A lysine in a loop of the target made the most distinctive landmark of this site. In the starting model, the antibody's light chain met its positive charge with a cluster of carboxylates and hydroxyls. The target was the glycine cleavage system H protein from Flavobacteriaceae, and the binder was an antibody Fv, a pair of heavy and light variable domains. Every structure and binding outcome I describe was predicted by computer, and none came from an assay.

Here is the target's sequence: MLQVPKNRYYTKDHLWLQKIGIYDFYVGITDFGQKELGTIDLIELTPKKKLLKEGTSWGVVYGINNILNLMTPFDCVILERNEELQKHITYINTAPYKYWFAILSSKIETASLLTYQEYKELTQ

And here is the starting design: VH: EVKLVESGGGLVKPGGSLKLSCAASGFTVSDYHISWVRQTPEKRLEWVATIDGGDGDVYSLDSVKGRFTFFRDNARNTLYLQMSSLRSEDTAMYFCSRPLFLKPKDYWGQGTLVTVSS VL: DVLMTQTPLSLPVGLGDQASISCRSSQSLQDGTGDNYLEWYLQKPGQSPKLLIYKASNRASGVPDRFSGSGSGTDFTLKISRVEAEDLGVYYCFQDKRLPRTFGGGTKLEIK

The predicted pose of the binder on its target:
């Protein structure tokens, strides 16, 4: 069964966002996203930038079955990248909601993101 | 079956208060974004607010901030709209809706009429 | 705020005729993946609004194929290929890209 944790927000492009401050979110890929990729071989994250416009790629995830472009779902700044990902790349396949890719800062209204139930309906 | 039923509308003088309800069935209100939309006597539609289906954060028109307060009661599966300092321009049919968010179907209530008149 | 401008305000048609309604937004409704956050609604007399078209061109569940939406960015069109009596009412475009969400002013479709 696909895991879709209740206390996160989602995008149509298979990102999860977990609110950790007023403007700050952990961001990773969903269980659906990692299953579509298969075993993940490589992750390329761009350097942090002062401002990323909505829809700008900030990375690419290479799986044995597919490639996922990581698109910013809104205007944002990447505050941090998870430097541990390359060391433990298979952890993303086994625990996608534990292993965040980045911390994003944005004034996004969460009403513009998918709820867990809306994301379940999109991917089921 | 998904259903939304608004109630609590009525006639009130300017400066008065009303509390509207949006009773939901067939789904859990805390699992979806729910919006209030109003329709003026001139038949213009105006989005008023959306209550976030996660934390319950509220996003609303600037013109109603400070006058309208939005609540979600998960135990009753009901949204409330407390209106105060009502003005004649708040006269409208008030709907709640579960808006389409990448799905091909929306849900609306039948509305409740608010009339603000001297 | 995103201003939504509909034309015409009133559209008299004969049964079986084609109808075309225009909606223009003051800002692009297109996201970085190419999706357009533009919806069309129909409100029949005495009823609540009902979704016809989402993402500019996709028909909602149960909507006949005589309804079609097109356009991108800031210019959008709703077409009805063969108007039937049940199509009468007021049509609204709606943008769901920016807060506050905004509707067009409406187009009343009526029989000549």
């Amino acid at each position: 069964m696909l895991q879709v944790p209740k206390n996160r927000y989602y995008t149509k492009d298979h990102l999860w966002l977990q609110k950790i401050g007023i403007y700050d979110f952990y961001v990773g890929i969903t269980d659906f996203g990692q299953k579509e990729l298969g075993t993940i071989d490589l992750i390329e994250l761009t350097p942090k930038k002062k401002l990323l416009k909505e829809g700008t790629s900030w990375g690419v995830v290479y799986g044995i079955n597919n490639i996922l472009n990581l698109m910013t779902p809104f205007d944002c700044v990447i505050l941090e990248r998870n430097e541990e990902l390359q060391k433990h790349i298979t952890y993303i396949n086994t625990a996608p909601y534990k292993y965040w890719f980045a911390i994003l800062s944005s004034k996004i209204e969460t009403a513009s993101l998918l709820t867990y139930q809306e994301y379940k309906e999109l991917t089921q | 079956e998904v259903k939304l039923v608004e109630s609590g509308g009525g006639l009130v003088k300017p400066g008065g208060s009303l509390k509207l309800s949006c009773a939901a069935s067939g789904f859990t209100v805390s699992d979806y974004h729910i919006s209030w939309v109003r329709q003026t006597p001139e038949k213009r539609l105006e989005w008023v607010a959306t209550i976030d289906g996660g934390d319950g954060d509220v996003y609303s028109l600037d013109s109603v901030k400070g006058r309208f307060t939005f609540f979600r009661d998960n135990a009753r599966n009901t949204l409330y709209l407390q209106m105060s300092s009502l003005r004649s321009e708040d006269t409208a049919m008030y709907f709640c809706s579960r808006p389409l968010f990448l799905k091909p179907k929306d849900y609306w209530g039948q509305g409740t009429l608010v009339t603000v008149s001297s | 705020d995103v201003l939504m401008t509909q034309t015409p305000l009133s559209l008299p048609v004969g049964l079986g005729d084609q109808a075309s309604i225009s909606c223009r937004s003051s800002q692009s409704l297109q996201d970085g993946t190419g999706d357009n956050y533009l919806e069309w609604y129909l409100q029949k007399p005495g009823q609540s609004p009902k979704l016809l078209i989402y993402k500019a061109s996709n028909r909602a569940s149960g909507v006949p194929d005589r309804f079609s939406g097109s356009g991108s960015g800031t210019d959008f069109t709703l077409k009805i290929s063969r108007v039937e009596a049940e199509d009468l009412g007021v049509y609204y475009c709606f943008q769901d890209k920016r807060l506050p969400r905004t509707f067009g002013g409406g187009t009343k479709l009526e029989i000549k």

I number residues sequentially along each chain, not by an antibody scheme, and always call the antibody's residues heavy or light. Our lysine was target Lys12. The heavy chain lay mostly along another part of the target, the stretch from Glu109 to Glu121. Each round altered the best design so far, which I call the parent, and was judged against it.

Round one changed heavy tyrosine 59 to serine, and predicted binding was greatly reduced. In the parent, this CDR-H2 tyrosine rested against target Glu109 and Ala111 and hydrogen-bonded to target Thr110, including its backbone. With serine, the antibody could not be placed on the target with confidence, so I have no new contacts to describe. Serine kept a hydroxyl, but it probably lacked the reach and packing surface of the ring.

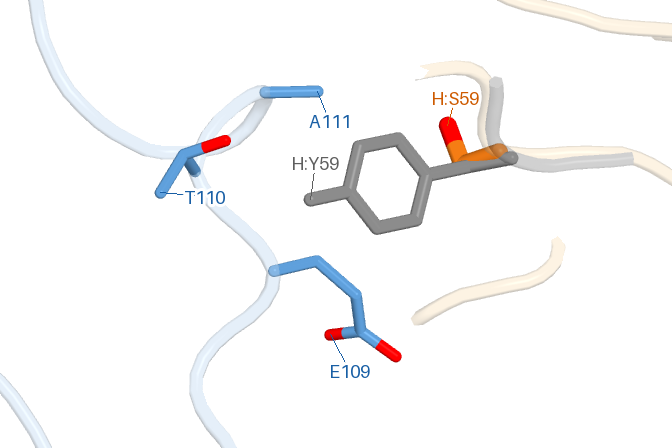
Heavy tyrosine 59 to serine, overlaid on the parent's pose, with the old side chain in gray, the new one in orange, and target Glu109, Thr110 and Ala111 in blue. Each close-up shows one of several predicted models, with close polar atoms joined by dashes; the text counts only contacts that most of the models share.

In round two, changing heavy histidine 33 to valine sharply reduced predicted binding. The histidine, in CDR-H1, had touched target Ala111 and Thr115 and made a hydrogen bond to the backbone of target Leu113. No reliable complex emerged for the variant. Valine's short, branched side chain could offer neither a hydrogen bond nor a flat ring, and either loss may have mattered.

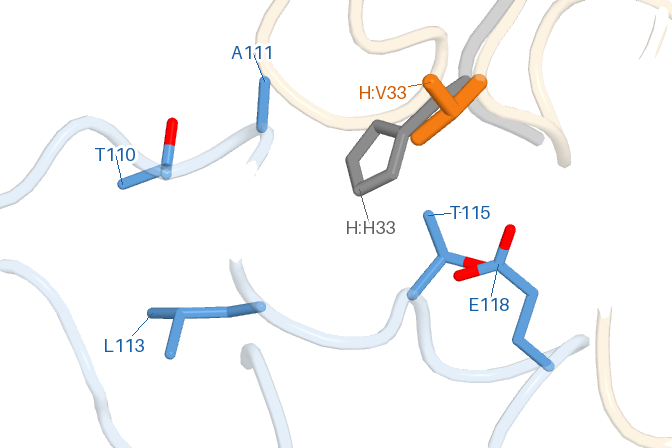
Heavy histidine 33 to valine, overlaid on the parent's pose beside target Thr110, Ala111, Leu113, Thr115 and Glu118.

Round three took heavy glycine 53 to serine, with a large reduction in predicted binding. This CDR-H2 glycine had only grazed target Thr115, and the variant's placement was uncertain, so the contacts did not explain the result. Perhaps the loop needed a backbone shape that comes easily only to glycine, or had no room for a side chain.

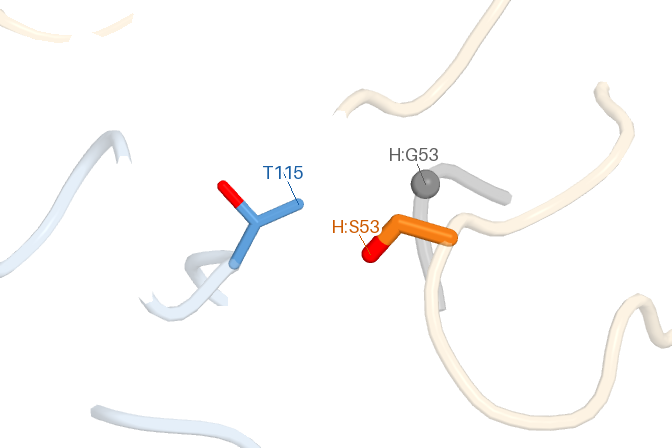
Heavy glycine 53 to serine, next to target Thr115.

Round four changed heavy tyrosine 59 to arginine, and predicted binding was again much reduced. The tyrosine's fit against target Glu109, Thr110 and Ala111 gave way to a model with no trustworthy arrangement. You might have expected a positive charge to suit the nearby glutamate, but a flexible, charged chain was apparently no substitute for a rigid ring with a hydroxyl at its tip.

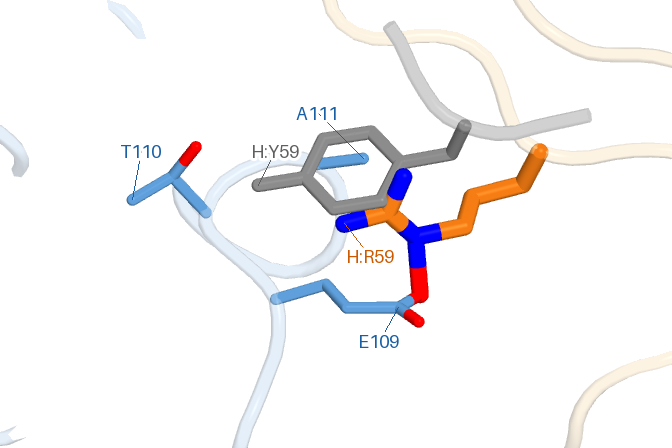
Heavy tyrosine 59 to arginine, with target Glu109, Thr110 and Ala111.

Heavy tyrosine 32 to proline came in round five, and it reduced predicted binding severely. From CDR-H1, the tyrosine had lain along a target helix, against Gln117, Glu118 and Glu121, with a hydrogen bond to Glu121. The variant had no dependable pose. Proline removed the aromatic side chain and also constrained the backbone, so the damage could have come from lost contacts, a distorted loop, or both.

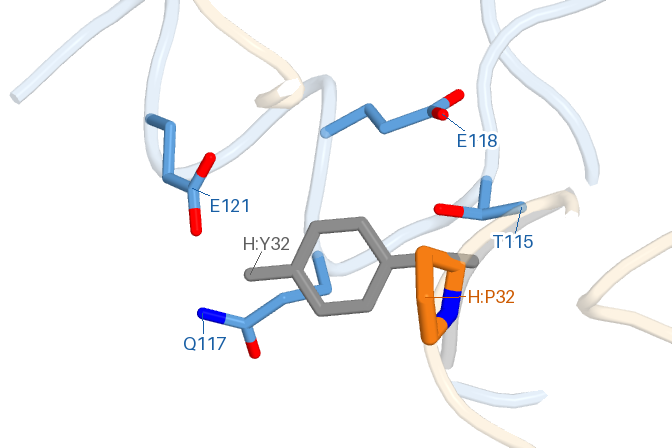
Heavy tyrosine 32 to proline, overlaid on the parent's pose near target Thr115, Gln117, Glu118 and Glu121.

In round six the change was heavy tyrosine 59 to leucine, and predicted binding was strongly reduced. Leucine offered hydrophobic bulk for target Ala111 but no hydroxyl for target Thr110, and the model did not settle on a convincing complex. A small polar residue, a charged one and an aliphatic one had now all fallen short here, which suggested that the position needed ring and hydroxyl together.

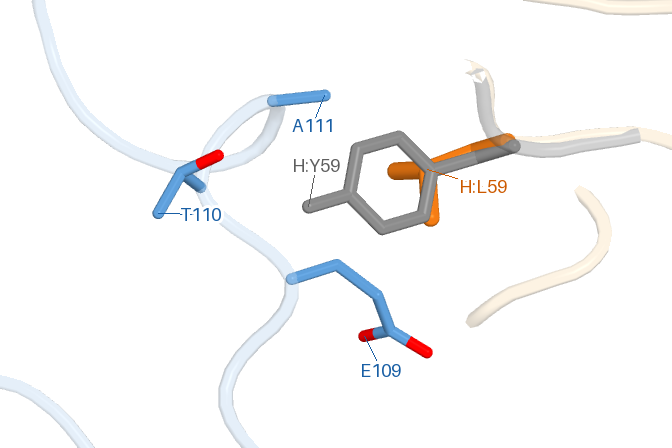
Heavy tyrosine 59 to leucine, overlaid on the parent's pose with target Glu109, Thr110 and Ala111.

Round seven changed heavy aspartate 31 to phenylalanine, which reduced predicted binding by a wide margin. This CDR-H1 residue had hydrogen-bonded to target Tyr116, packed against that tyrosine and target Gln117, and used its own backbone to bond to target Thr115. Where the variant would sit was unclear. My inference is that a large nonpolar ring fitted poorly where a short polar side chain had served. The starting design remained the parent.

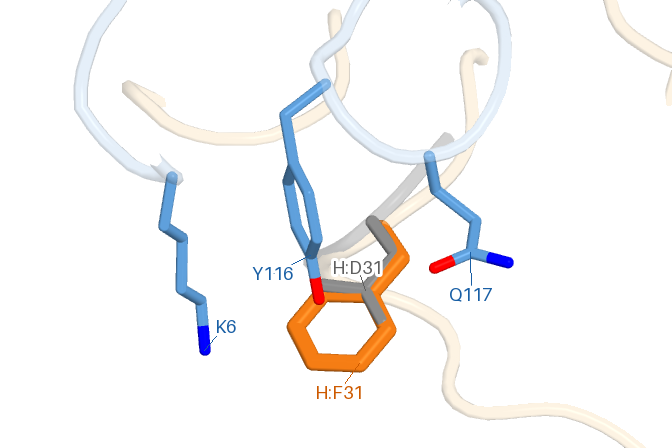
Heavy aspartate 31 to phenylalanine, overlaid on the parent's pose among target Lys6, Tyr116 and Gln117.

Round eight changed heavy aspartate 52 to serine, and predicted binding was greatly improved. The aspartate, in CDR-H2, had hydrogen-bonded to target Tyr9 and Thr110 and leaned on that tyrosine. Serine kept the bond to target Thr110 and packed against target Thr110 and Ala111 instead. Its neighbors gained contacts too: the backbone of heavy Gly53 bonded to target Tyr9, heavy Asp55 packed against the same tyrosine, and heavy Asp57 bonded to target Thr110. In a loop crowded with aspartates, a smaller, neutral residue may have eased repulsion and let the whole loop settle onto the target. This variant became the parent.

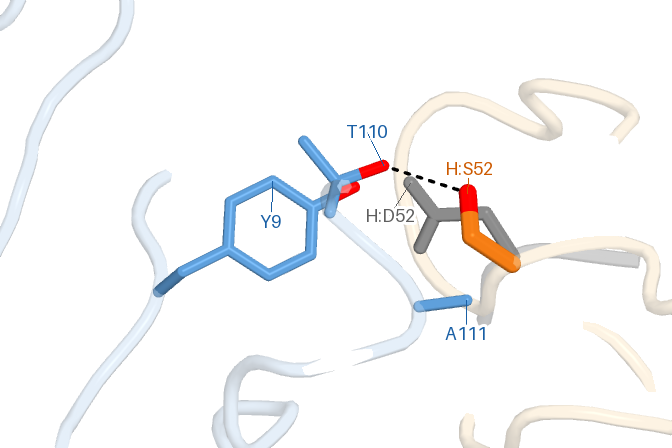
Heavy aspartate 52 to serine, with target Tyr9, Thr110 and Ala111.

In round nine, light leucine 99 to isoleucine improved predicted binding. This CDR-L3 residue lay against target Glu109 both before and after, so the contacts offered no explanation. Moving the branch closer to the backbone may have adjusted the fit. The isoleucine was carried forward alongside heavy Ser52.

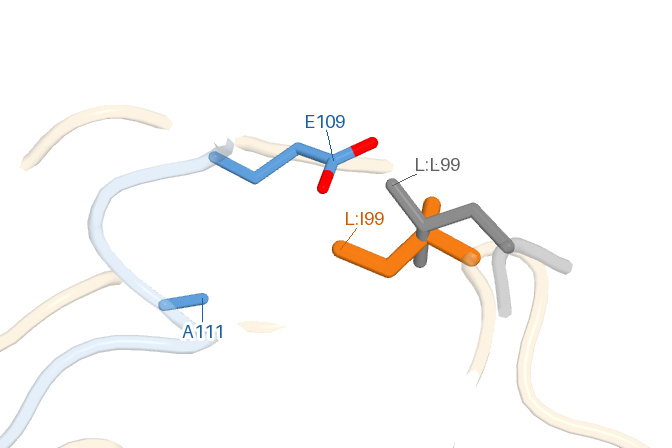
Light leucine 99 to isoleucine, beside target Glu109 and Ala111.

Round ten paired heavy tyrosine 32 to phenylalanine with heavy proline 99 to alanine, and predicted binding was essentially unchanged. Phenylalanine still lay against target Gln117 and Glu118 but lost the hydrogen bond to target Glu121. Heavy position 99, in CDR-H3, had no lasting contact with the target as either residue. Elsewhere, heavy His33 gained a hydrogen bond to the backbone of target Thr110, and heavy Leu100 came against target Glu118. Set beside round five, this hinted that the ring at heavy position 32 mattered more than its hydroxyl, although gains and losses may have cancelled. Neither change was kept.

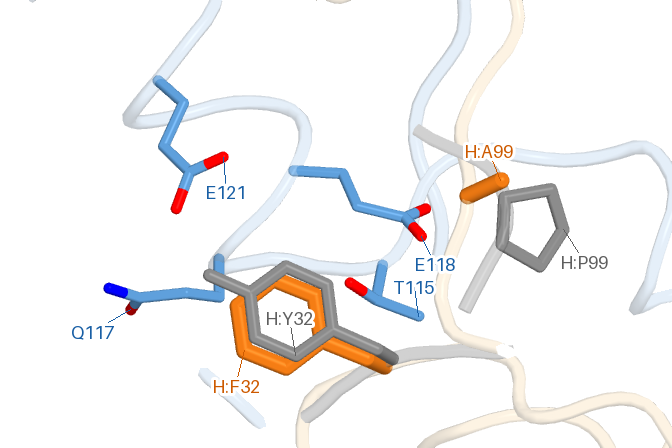
Heavy tyrosine 32 to phenylalanine and heavy proline 99 to alanine, with target Thr115, Gln117, Glu118 and Glu121.

When round eleven changed light aspartate 31 to glutamine, predicted binding was reduced. This CDR-L1 aspartate had formed a salt bridge with our landmark, target Lys12. The neutral glutamine instead touched target Glu54 and hydrogen-bonded to the backbone of target Pro73, while light Thr33 lost its hydrogen bond and packing with the lysine. The new contacts seemingly did not repay the loosened hold on that positive charge, and the aspartate stayed.

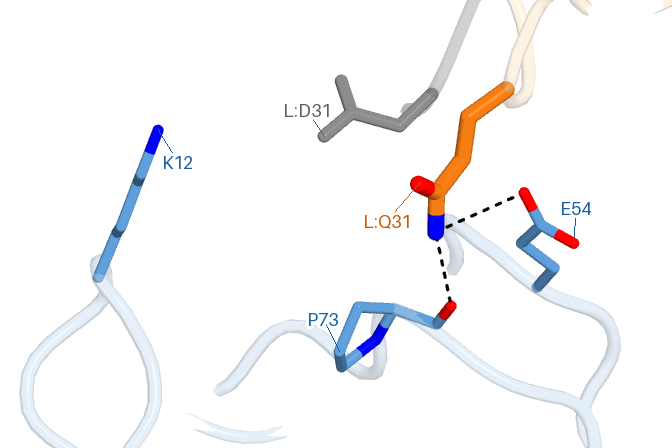
Light aspartate 31 to glutamine, with target Lys12, Glu54 and Pro73.

Round twelve, heavy lysine 103 to serine, also reduced predicted binding. In the parent, this lysine reached from CDR-H3 to lie against target Glu121 and form a salt bridge with it. Serine made no persistent contact, presumably because it had neither the length nor the charge to engage this acidic helix. The parent was retained.

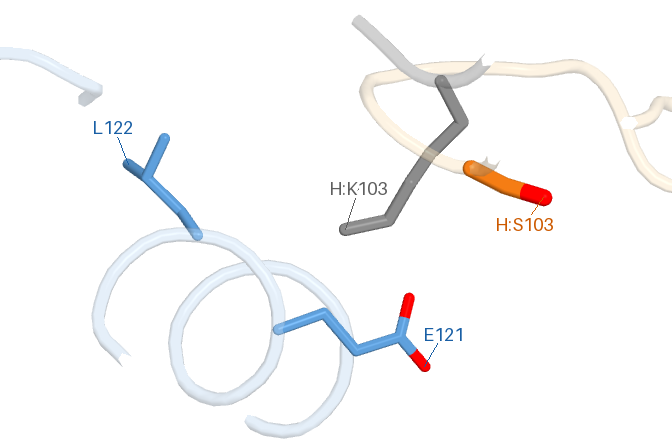
Heavy lysine 103 to serine, near target Glu121 and Leu122.

Round thirteen combined heavy serine 52 to phenylalanine with heavy aspartate 55 to isoleucine, and the reduction in predicted binding was large. The serine had fitted against target Thr110 and Ala111, while the aspartate had packed against target Tyr9 and bonded to it through its own backbone. The variant yielded no credible pose and was dropped. A bulky ring may have crowded the spot where serine had done well, but I cannot separate that from the effect of the isoleucine.

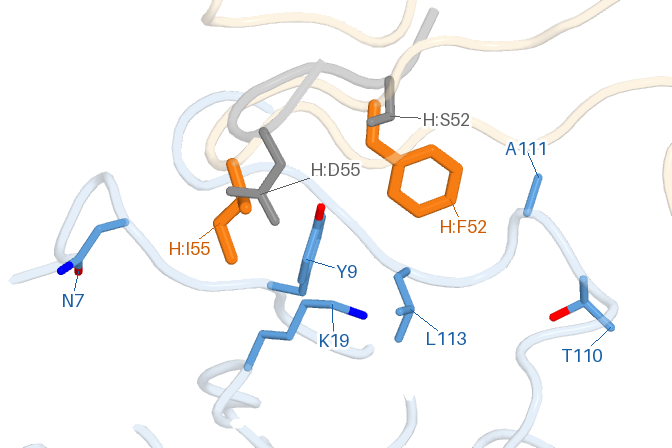
Heavy serine 52 to phenylalanine and heavy aspartate 55 to isoleucine, with target Asn7, Tyr9, Lys19, Thr110, Ala111 and Leu113.

Round fourteen combined heavy leucine 100 to phenylalanine with light isoleucine 99 to phenylalanine, and predicted binding improved greatly. Heavy Leu100, in CDR-H3, had made no consistent contact, whereas its replacement reached target Leu114 and Glu118. Light Phe99 kept the contact with target Glu109 and extended to target Ala111. Nearby, heavy Leu102 gained packing against target Lys12, and heavy Phe101 lost its contact with target Leu114. The broader rings plausibly filled space that the aliphatic side chains had left open, but neither was tried alone, so the credit went to the pair. Both were kept.

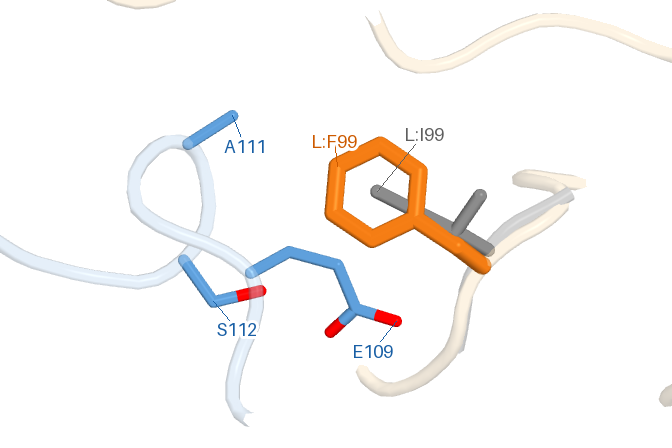
Light isoleucine 99 to phenylalanine, with target Glu109, Ala111 and Ser112.

That variant was the best design overall, with a confidently modelled interface and predicted binding greatly improved over the start. Its net changes were heavy aspartate 52 to serine, heavy leucine 100 to phenylalanine, and light leucine 99 to phenylalanine.

Here is its sequence: VH: EVKLVESGGGLVKPGGSLKLSCAASGFTVSDYHISWVRQTPEKRLEWVATISGGDGDVYSLDSVKGRFTFFRDNARNTLYLQMSSLRSEDTAMYFCSRPFFLKPKDYWGQGTLVTVSS VL: DVLMTQTPLSLPVGLGDQASISCRSSQSLQDGTGDNYLEWYLQKPGQSPKLLIYKASNRASGVPDRFSGSGSGTDFTLKISRVEAEDLGVYYCFQDKRFPRTFGGGTKLEIK

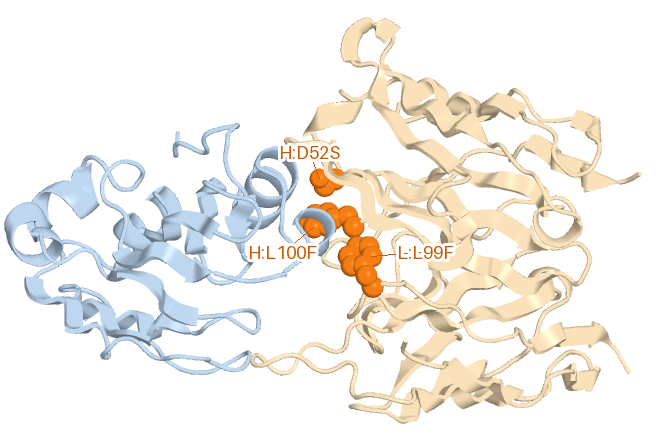
The whole final complex, with the target in pale blue, the antibody in pale orange, and the side chains that differ from the start as orange spheres.

So what did this target want from a binder? Along target Glu109 to Thr115, the predictions favored tyrosine at heavy 59, histidine at heavy 33, and a compact CDR-H2 with serine at heavy 52 and glycine at heavy 53. Along the following helix, they favored aspartate at heavy 31, an aromatic ring at heavy 32, and a long, positive side chain at heavy 103, although in the final model that lysine bonded to the backbone of target Glu121 instead of forming a salt bridge. They preferred phenylalanines at heavy 100 and light 99, taken together, and a negative charge at light 31, which joined light Thr33 and Asp35 around target Lys12.

The predictions argued against giving up those charges at light 31 and heavy 103, replacing the polar rings at heavy 33 and 59, or adding a side chain at heavy 53. They also disfavored proline at heavy 32, and bulky nonpolar residues at heavy 31 or at heavy 52 and 55 together.